Side-chain swaps in a minibinder against Legionella hemin binding protein

The target is the hemin binding protein from Legionella: MKLNAKLLSLIGALVMTSSAFASFGNLSPKACPNVSAIQAEGVSMALELFPRMFLTYQFSDYGTPHNWFFAVGFFKQEKEADAITEGKKSLSSLTGNPKPLLNEEGYWLCDYDIGDNLAAVAIYADLKNPLPIIKQFFQKLP

The starting binder is: MTKKEVKEKIEELADKIDNPGIRKKYFNRYLSWLDDFYDDDDDDDADDDDVEKFLDFIEDSVDSVIKEYNN

Backbone model:
Amino acid sequence: MKLNAKLLSLIGALVMTSSAFASFGNLSPKACPNVSAIQAEGVSMALELFPRMFLTYQFSDYGTPHNWFFAVGFFKQEKEADAITEGKKSLSSLTGNPKPLLNEEGYWLCDYDIGDNLAAVAIYADLKNPLPIIKQFFQKLP
Amino acid sequence: MTKKEVKEKIEELADKIDNPGIRKKYFNRYLSWLDDFYDDDDDDDADDDDVEKFLDFIEDSVDSVIKEYNN
Repeated sequence: MKLNAKLLSLIGALVMTSSAFASFGNLSPKACPNVSAIQAEGVSMALELFPRMFLTYQFSDYGTPHNWFFAVGFFKQEKEADAITEGKKSLSSLTGNPKPLLNEEGYWLCDYDIGDNLAAVAIYADLKNPLPIIKQFFQKLP
Repeated sequence: MTKKEVKEKIEELADKIDNPGIRKKYFNRYLSWLDDFYDDDDDDDADDDDVEKFLDFIEDSVDSVIKEYNN
């Protein structure tokens, strides 16, 4: 049985009670979402980082055993809907075959390539809601 | 506030980053975001509420950088 967000939320600790809070961050995904799966789903939501500057994102399993939060940015636009349109268009340039890497905050990240002046990341979402960290990731891009 | 005034506040915030190389890297990035915020037409006052949101974003970035690099 594969762990997923529904199983984790229902039982929470079926496999993990004995190693509770240390083990949650250590349930490692084996692979990142494929670029083709991300491209097929697109991005449907946006987050305004500061006035007229947007990040666009999507929540999905992408055909993997796990849930992911994928985000791409930044998009300078007057309206959220226009940022989503630009986010969708940018995905045609999405490439890469990353491996999941654990950051200092305890989130598993997949870094993709997406061309100039943009960054794209998928964040493992089975155990922790990545929404609080997604803005921070873009605030300290290498 | 004007673009020049906001730039001065960004310099003050970035000075909190101890490592000179890291400080320069992020200050240059903040200047690029500043250009985007003012649409490269650095003429005039942005709304004070918008400036506050922008400077909060910069300050949060500085705080995150300090946690990672200024140990």

The structures and effects described here are all computed predictions, judged at the binding interface, and none has been measured.

Assuming the binder acquires Arg29Leu + Asp36Gly + Phe37Ile, the complex is predicted to be far less stable. In the parent, here the starting design, Arg29 hydrogen-bonds to the backbone of target Leu141 and Pro142, Asp36 rests against target Met53 and Lys76, and Phe37 covers target Phe50 and Pro51. The candidate has no reliable placement, but leucine cannot supply arginine's hydrogen bonds, and glycine may loosen helix 2.

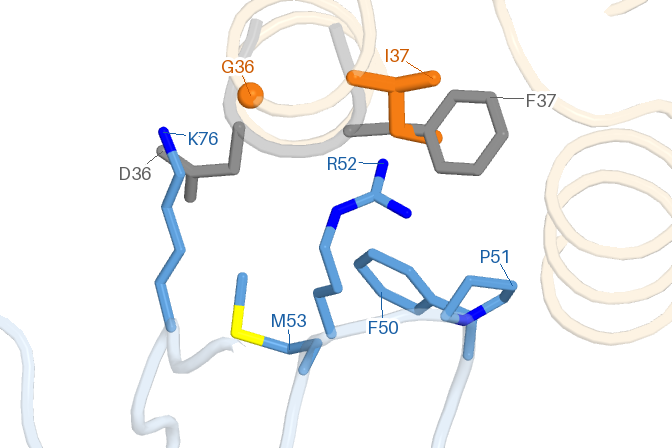
Phe37Ile and Asp36Gly overlaid on the parent's pose, with old side chains gray, new ones orange, and target Phe50, Pro51, Arg52, Met53 and Lys76 blue. Throughout, dashed lines are the polar contacts of just the one model drawn; the description keeps to bonds found in a majority of the models.

Once Asp36Glu + Lys53Tyr + Phe54Leu + Phe57Tyr is introduced, predicted binding becomes far weaker. The parent's Phe57, on helix 3, nestles among target Leu49, Phe50, Phe74, Lys135 and Gln139. A hydroxyl could be costly in that largely greasy site, though with several swaps and no dependable docking this is a guess.

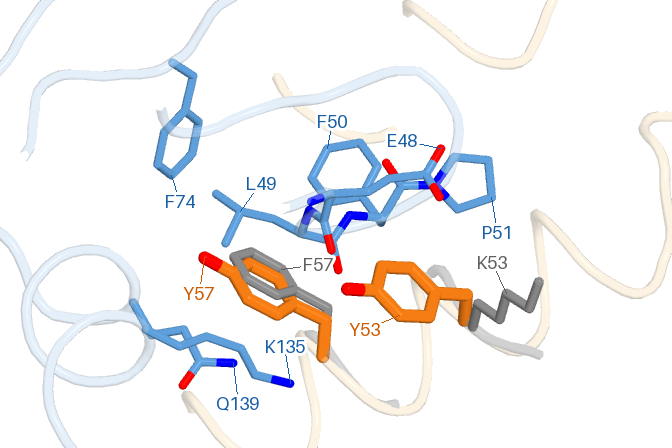
Phe57Tyr and Lys53Tyr overlaid on the parent's pose, near target Leu49, Phe50, Pro51 and Phe74.

The Phe37Glu + Lys53Met + Phe54Trp + Phe57Leu variant is a drop, expected to bind far worse. All three of these binder phenylalanines touch target Phe50 in the parent. No trustworthy complex emerges, plausibly because a charge, a bulkier ring and a smaller side chain together break up that aromatic cluster.

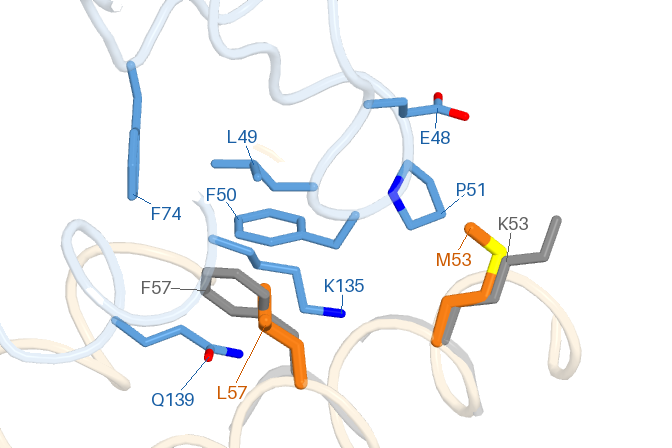
Phe57Leu and Lys53Met superimposed on the parent's pose, beside target Leu49, Phe50, Pro51 and Phe74.

Assuming the binder takes on Arg29Trp + Phe37Ala + Phe54Ile, the modelled complex is much less stable. Its geometry is uncertain, so I can only reason from the parent. Tryptophan is a poor mimic of arginine's flexible reach to the target's terminal backbone, and alanine and isoleucine offer target Phe50 less surface than the rings they replace.

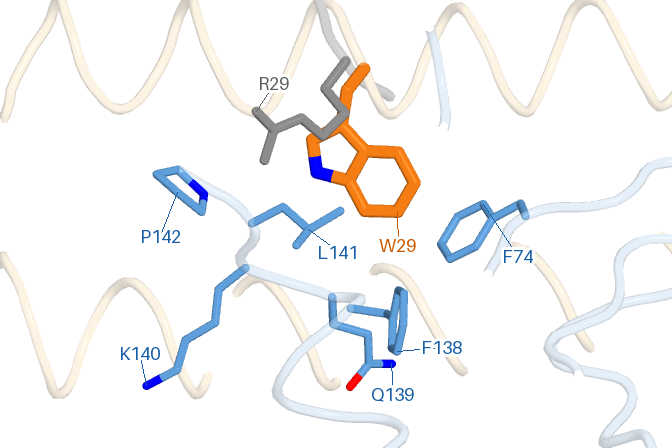
Arg29Trp overlaid on the parent's pose, with target Phe74 and Phe138 through Pro142.

Once Phe54Val + Phe57Tyr + Glu68Trp goes in, the binder is expected to be much weaker. The parent's Glu68, late in helix 3, forms a salt bridge with target Lys140, which tryptophan cannot do. The other swaps alter the rings facing target Phe50. Either disturbance could matter, and the candidate cannot be placed well enough to tell.

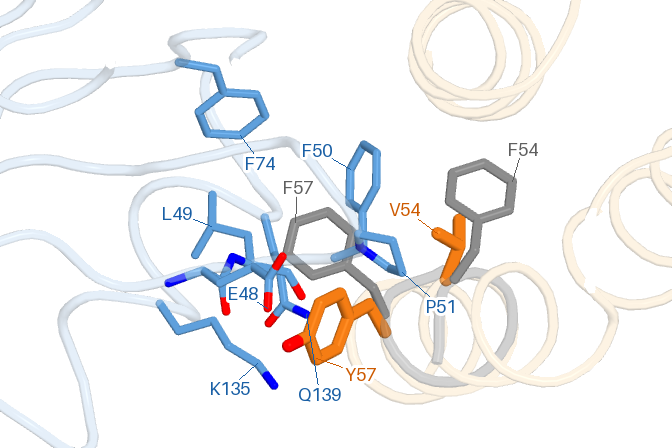
Phe57Tyr and Phe54Val laid over the parent's pose, around target Leu49, Phe50, Phe74 and Gln139.

The Tyr26Glu + Phe54Val + Phe57Met + Asp60His variant is a drop, predicted to bind worse. It docks differently. Glu26 loses tyrosine's hydrogen bonds to the backbone of target Lys140 and Leu141, Val54 moves to target Leu131, Met57 meets target Phe59, Phe69, Pro130 and Leu131, and His60 lies against target Met45 and Tyr57. The move suggests that the original aromatics help specify where the binder sits.

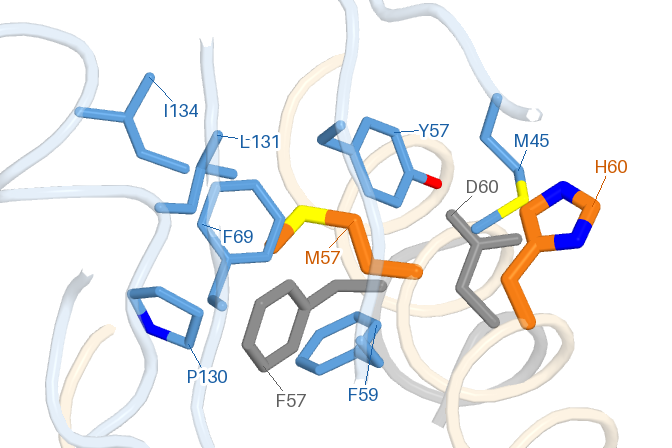
Phe57Met and Asp60His, with the parent overlaid on the new pose, near target Met45, Tyr57, Phe59, Phe69 and Leu131.

Assuming the binder acquires Lys25Ser + Trp33Phe + Ser61Ala, the computed complex is far less stable. Trp33 on helix 2 spans target Phe50, Phe74 and Gln139, whereas the smaller Phe33 touches Phe50, Met53 and Lys76. Ala61 lacks the hydroxyl that bonds to the backbone of target Gln139, and Ser25 only grazes target Pro142. Binder Phe37 also slips off target Phe50, and new hydrogen bonds elsewhere apparently do not compensate.

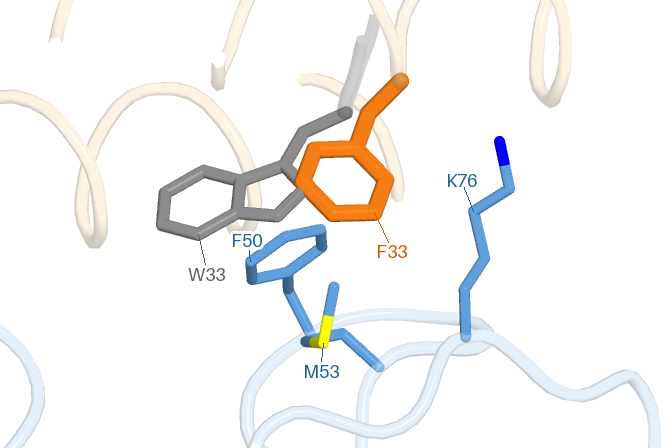
Trp33Phe, with the parent overlaid on the new pose, beside target Phe50, Met53 and Lys76.

Once Asp36Leu + Phe57Asn + Glu68Lys is introduced, predicted affinity falls sharply. No clear binding arrangement is found. Judging from the parent, asparagine would leave a small polar group against target Leu49, Phe50 and Phe74, while Lys68 would turn the attraction to target Lys140 into repulsion.

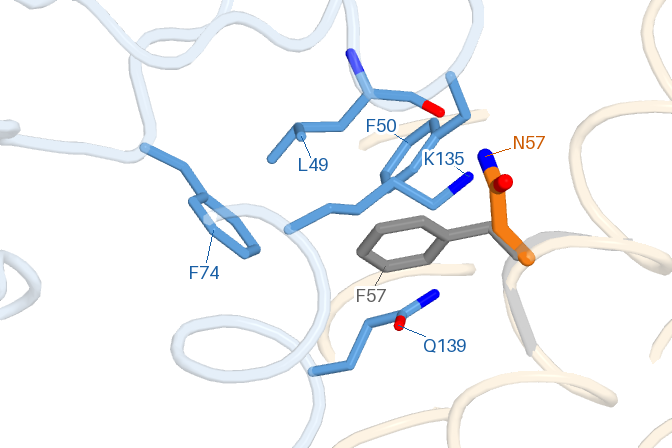
Phe57Asn overlaid on the parent's pose, among target Leu49, Phe50, Phe74, Lys135 and Gln139.

The Lys25Arg + Tyr26Ala + Asp50His + Glu68Asp variant brings no real gain or loss in predicted binding, so the parent stays. Ala26 gives up tyrosine's hydrogen bonds, but Arg25 now bonds to the backbone of target Pro142, and binder Arg29 switches to that of target Phe138 and Lys140, which may compensate. His50 still touches target Pro51. Asp68 keeps the bridge to target Lys140, though it sits near the target's acidic Glu104 and Glu105.

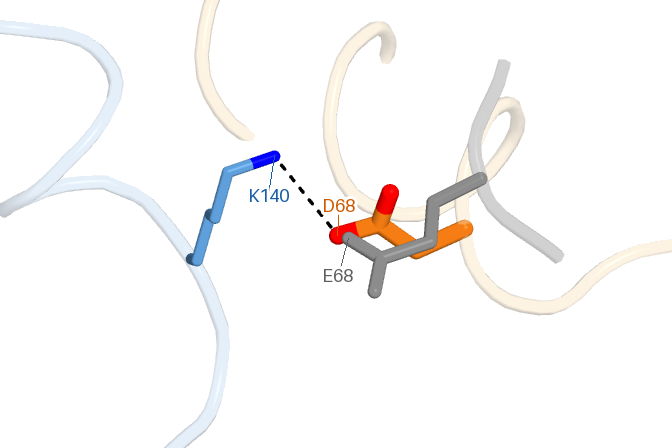
Glu68Asp beside target Lys140.

Assuming the binder picks up Asp36Glu + Phe54Leu + Asp60Gly, the complex is expected to be less stable. Glu36 keeps target Lys76 but leaves Met53, and its backbone bonds to target Arg52 while binder Phe37 loses that bond. Leu54 still meets target Phe50, and position 60 hardly reaches the target either way. Binder Trp33 loses contact with target Gln139, so small, scattered shifts may be responsible.

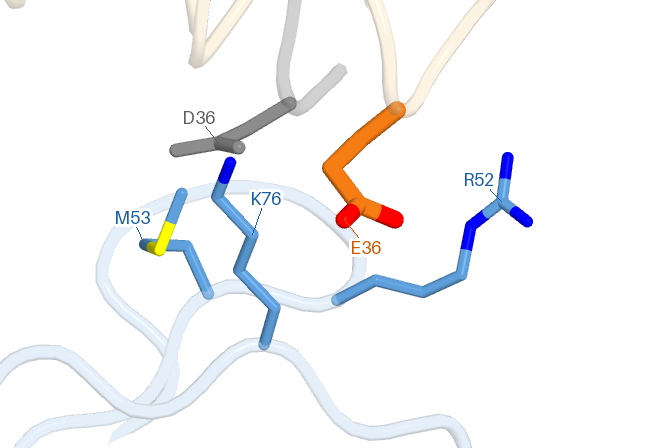
Asp36Glu with target Arg52, Met53 and Lys76.

Once Lys25Glu + Asp36Asn + Asp39Glu is in place, modelled binding is far weaker. In the parent, Lys25 lies against target Pro142, and Asp39, in the loop after helix 2, pairs with target Lys76. Pro142 ends the target chain, so its carboxylate might repel Glu25, but there is no credible pose to check this against.

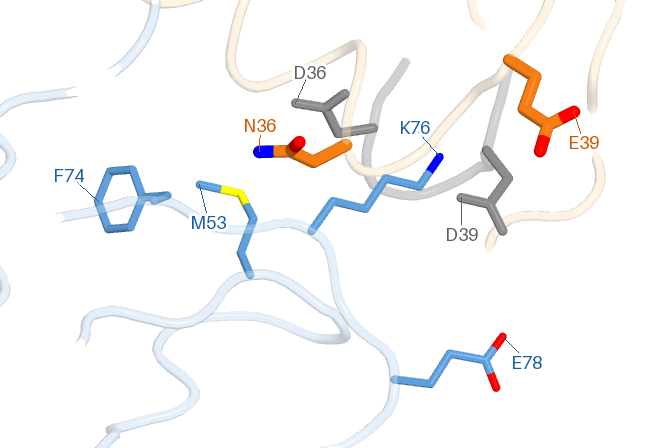
Asp36Asn and Asp39Glu near target Met53, Phe74, Lys76 and Glu78.

The Trp33Gln + Lys53Phe + Phe54Leu variant is a drop, with far worse predicted binding. Its position on the target is unresolved. Glutamine cannot reproduce tryptophan's broad face against target Phe50 and Phe74, which seems a likely cost, although the changes opposite target Pro51 and Phe50 on helix 3 may contribute.

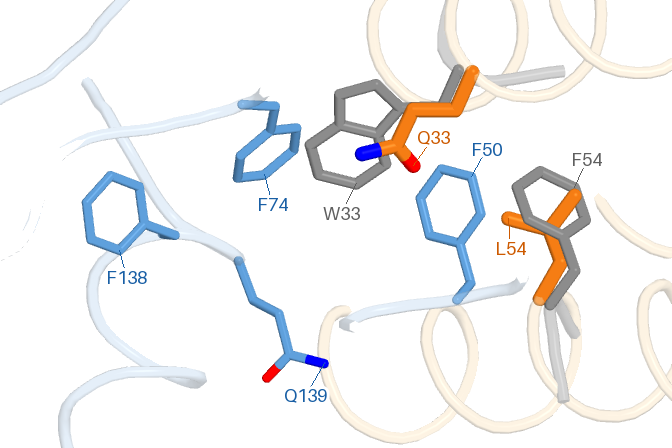
Trp33Gln and Phe54Leu laid over the parent's pose, with target Phe50, Phe74, Phe138 and Gln139.

Assuming the binder acquires Asp36Glu + Asp39Glu + Asp44Ala + Ser64Leu, the complex is predicted to be more stable, and this candidate becomes the parent. On helix 3, Leu64 trades serine's hydrogen bond to target Gln136 for packing across Gln136, Gln139 and Lys140, whose polar tips sit on hydrocarbon stems that suit leucine. Glu39 keeps the salt bridge to target Lys76 and now lies along it too. Glu36 stays on target Met53, and Ala44 in the loop makes no lasting contact. Broader packing probably helps, but no swap is tested alone.

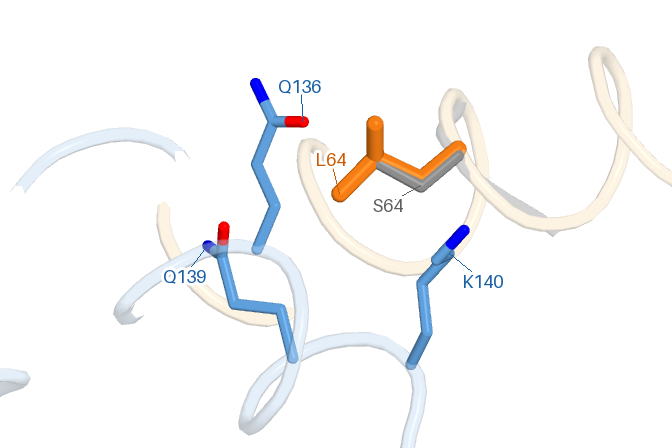
Ser64Leu beside target Gln136, Gln139 and Lys140.

Once Tyr26Lys + Phe37Ile + Glu68Asp is added to this parent, the binder is predicted to be far weaker. Lys26 still finds target backbone, but no longer presses against target Lys140 and Leu141. Ile37 keeps target Phe50 and loses Pro51, while binder Arg29 loses its bond to target Leu141. Since Asp68 retains its salt bridge, the missing rings are the likelier explanation.

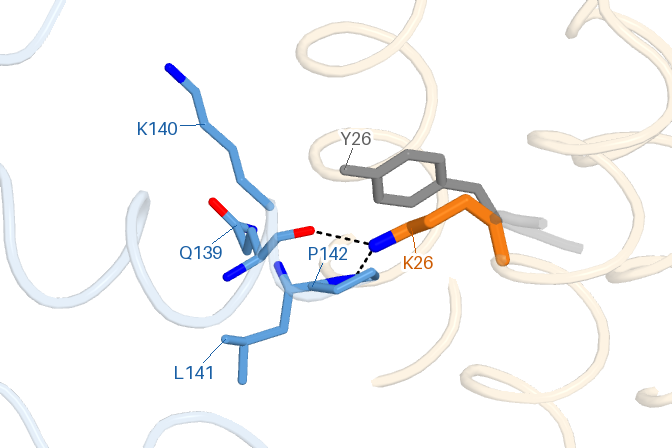
Tyr26Lys with target Gln139, Lys140, Leu141 and Pro142.

The Lys25Ile + Phe54Leu + Asp60Gly variant is a keeper, expected to bind better, and becomes the parent. The contacts do not explain why: Ile25 still meets target Pro142, Leu54 meets target Phe50, and Gly60 just brushes target Gln139. Isoleucine may suit the nonpolar proline ring better than lysine does. The other two swaps also appear in an earlier losing candidate, but its parent differs, so the comparison does not isolate Ile25.

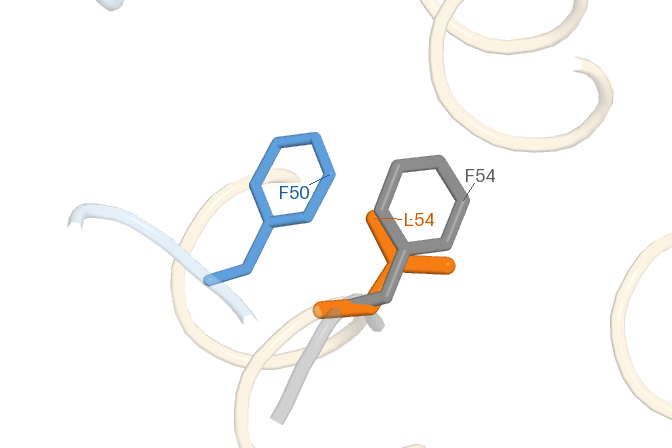
Phe54Leu against target Phe50.

Assuming the binder takes on Arg29Glu + Asp50Asn + Ser61Ala + Leu64Met, the computed complex is much less stable. The parent's Arg29 and Ser61 hydrogen-bond to the backbone of target Leu141 and Gln139, respectively. Neither glutamate nor alanine has a side-chain donor for a backbone carbonyl, which may be why no convincing complex forms.

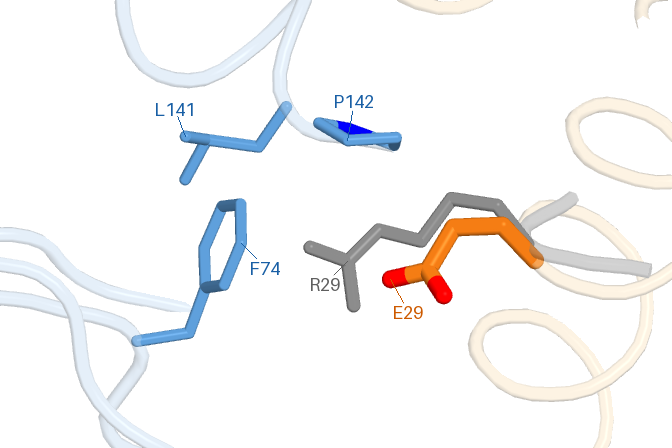
Arg29Glu superimposed on the parent's pose, near target Phe74, Leu141 and Pro142.

Once Tyr26Lys + Trp33Val + Leu64Tyr + Glu68Val is introduced, expected binding becomes far weaker. The docking is too uncertain to read. Going by the parent, the swaps strip two rings from helix 2, put a bulkier group against target Gln136 and Gln139, and remove the charge that pairs with target Lys140.

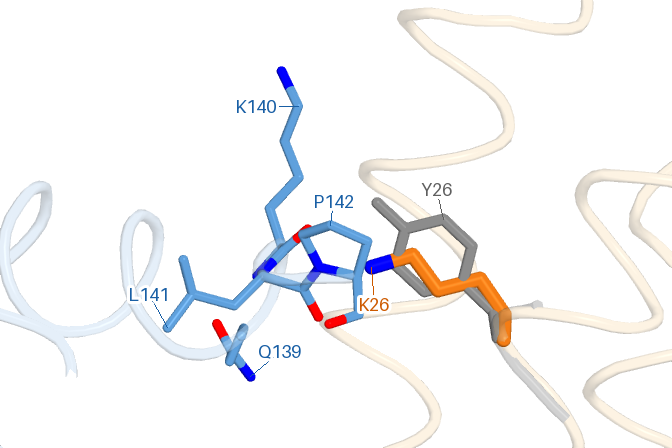
Tyr26Lys overlaid on the parent's pose, beside target Gln139 through Pro142.

The Lys24Glu + Asn28Asp + Ile66Ala variant is a drop, modelled to bind worse. None of these positions steadily touches the target before or after, yet binder Glu39 loses its bridge to target Lys76, and binder Trp33 parts from target Gln139. The effect looks indirect, perhaps from extra negative charge on an already acidic binder or poorer support for helix 3.

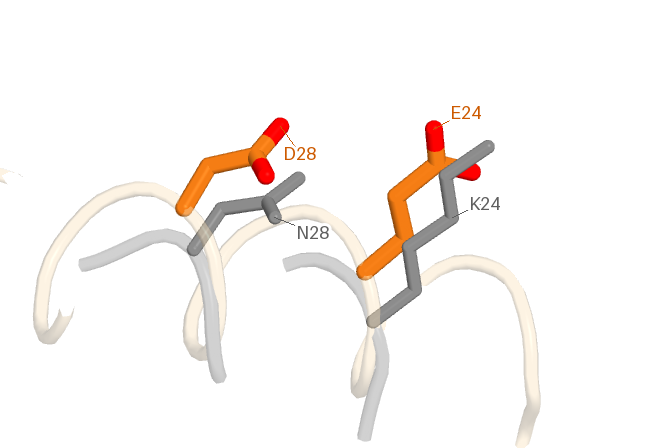
Lys24Glu and Asn28Asp, with no target residue near enough to draw.

Assuming the binder acquires Glu36Lys + Leu54Phe + Phe57Tyr + Lys67Ser, the complex is predicted to be far less stable. Tyr57 stays in phenylalanine's site but loses target Phe74, and Ser67 forfeits a salt bridge to target Glu105. Lys36 still touches target Met53, though its charge may be unwelcome near target Lys76. Phe54 restores the starting residue against target Phe50. The blame cannot be divided among them.

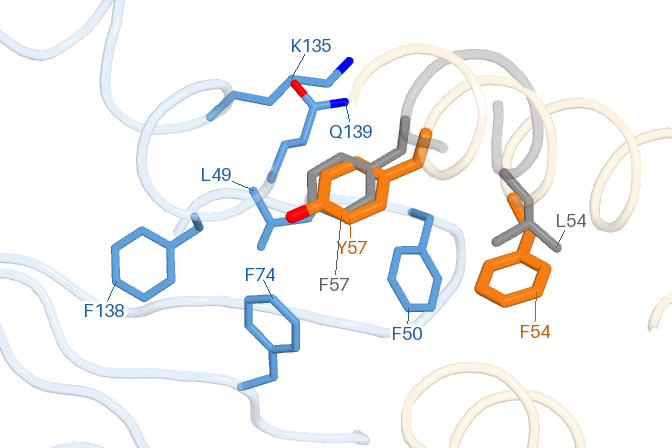
Phe57Tyr and Leu54Phe among target Leu49, Phe50, Phe74, Lys135 and Gln139.

The best design carries Lys25Ile + Asp36Glu + Asp39Glu + Asp44Ala + Phe54Leu + Asp60Gly + Ser64Leu. Its interface is modelled with confidence, and it is predicted to bind far better than the start.

Its sequence is: MTKKEVKEKIEELADKIDNPGIRKIYFNRYLSWLDEFYEDDDDADADDDDVEKLLDFIEGSVDLVIKEYNN

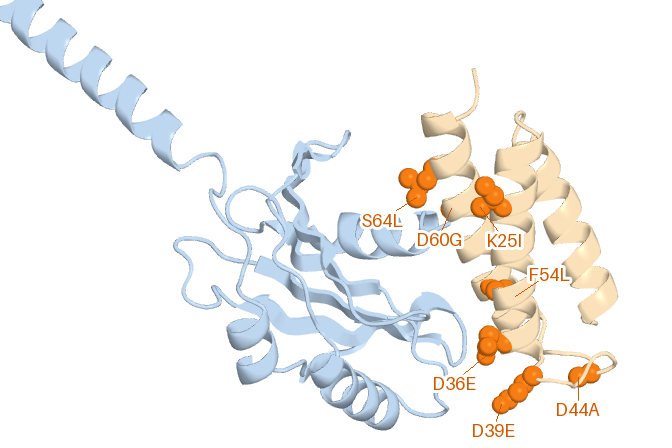
The whole final complex, with the target pale blue, the binder pale orange, and side chains that differ from the start as orange spheres.

The predictions favor a binder that covers target Phe50 and Phe74 with a hydrophobic cluster built on Trp33, Phe37 and Phe57. Every candidate that changes one of these fares worse, even with a similar ring, though always alongside other swaps. Binder position 54 accepts leucine or phenylalanine. Along the target's tail, from Gln139 to Pro142, they favor hydrogen bonds to the backbone from binder Arg29, Ser61 and Tyr26, although the tyrosine seems dispensable when neighboring arginines take over.

At the rim, the favored binder has nonpolar Ile25 and Leu64 against that tail, and pairs its Glu39, Lys67 and Glu68 with target Lys76, Glu105 and Lys140, respectively. The predictions argue against shrinking the three central aromatics or making them polar, removing the donors at 29 and 61, placing lysines opposite the target's lysines, and adding acids to the stretch from 24 to 29 in helix 2.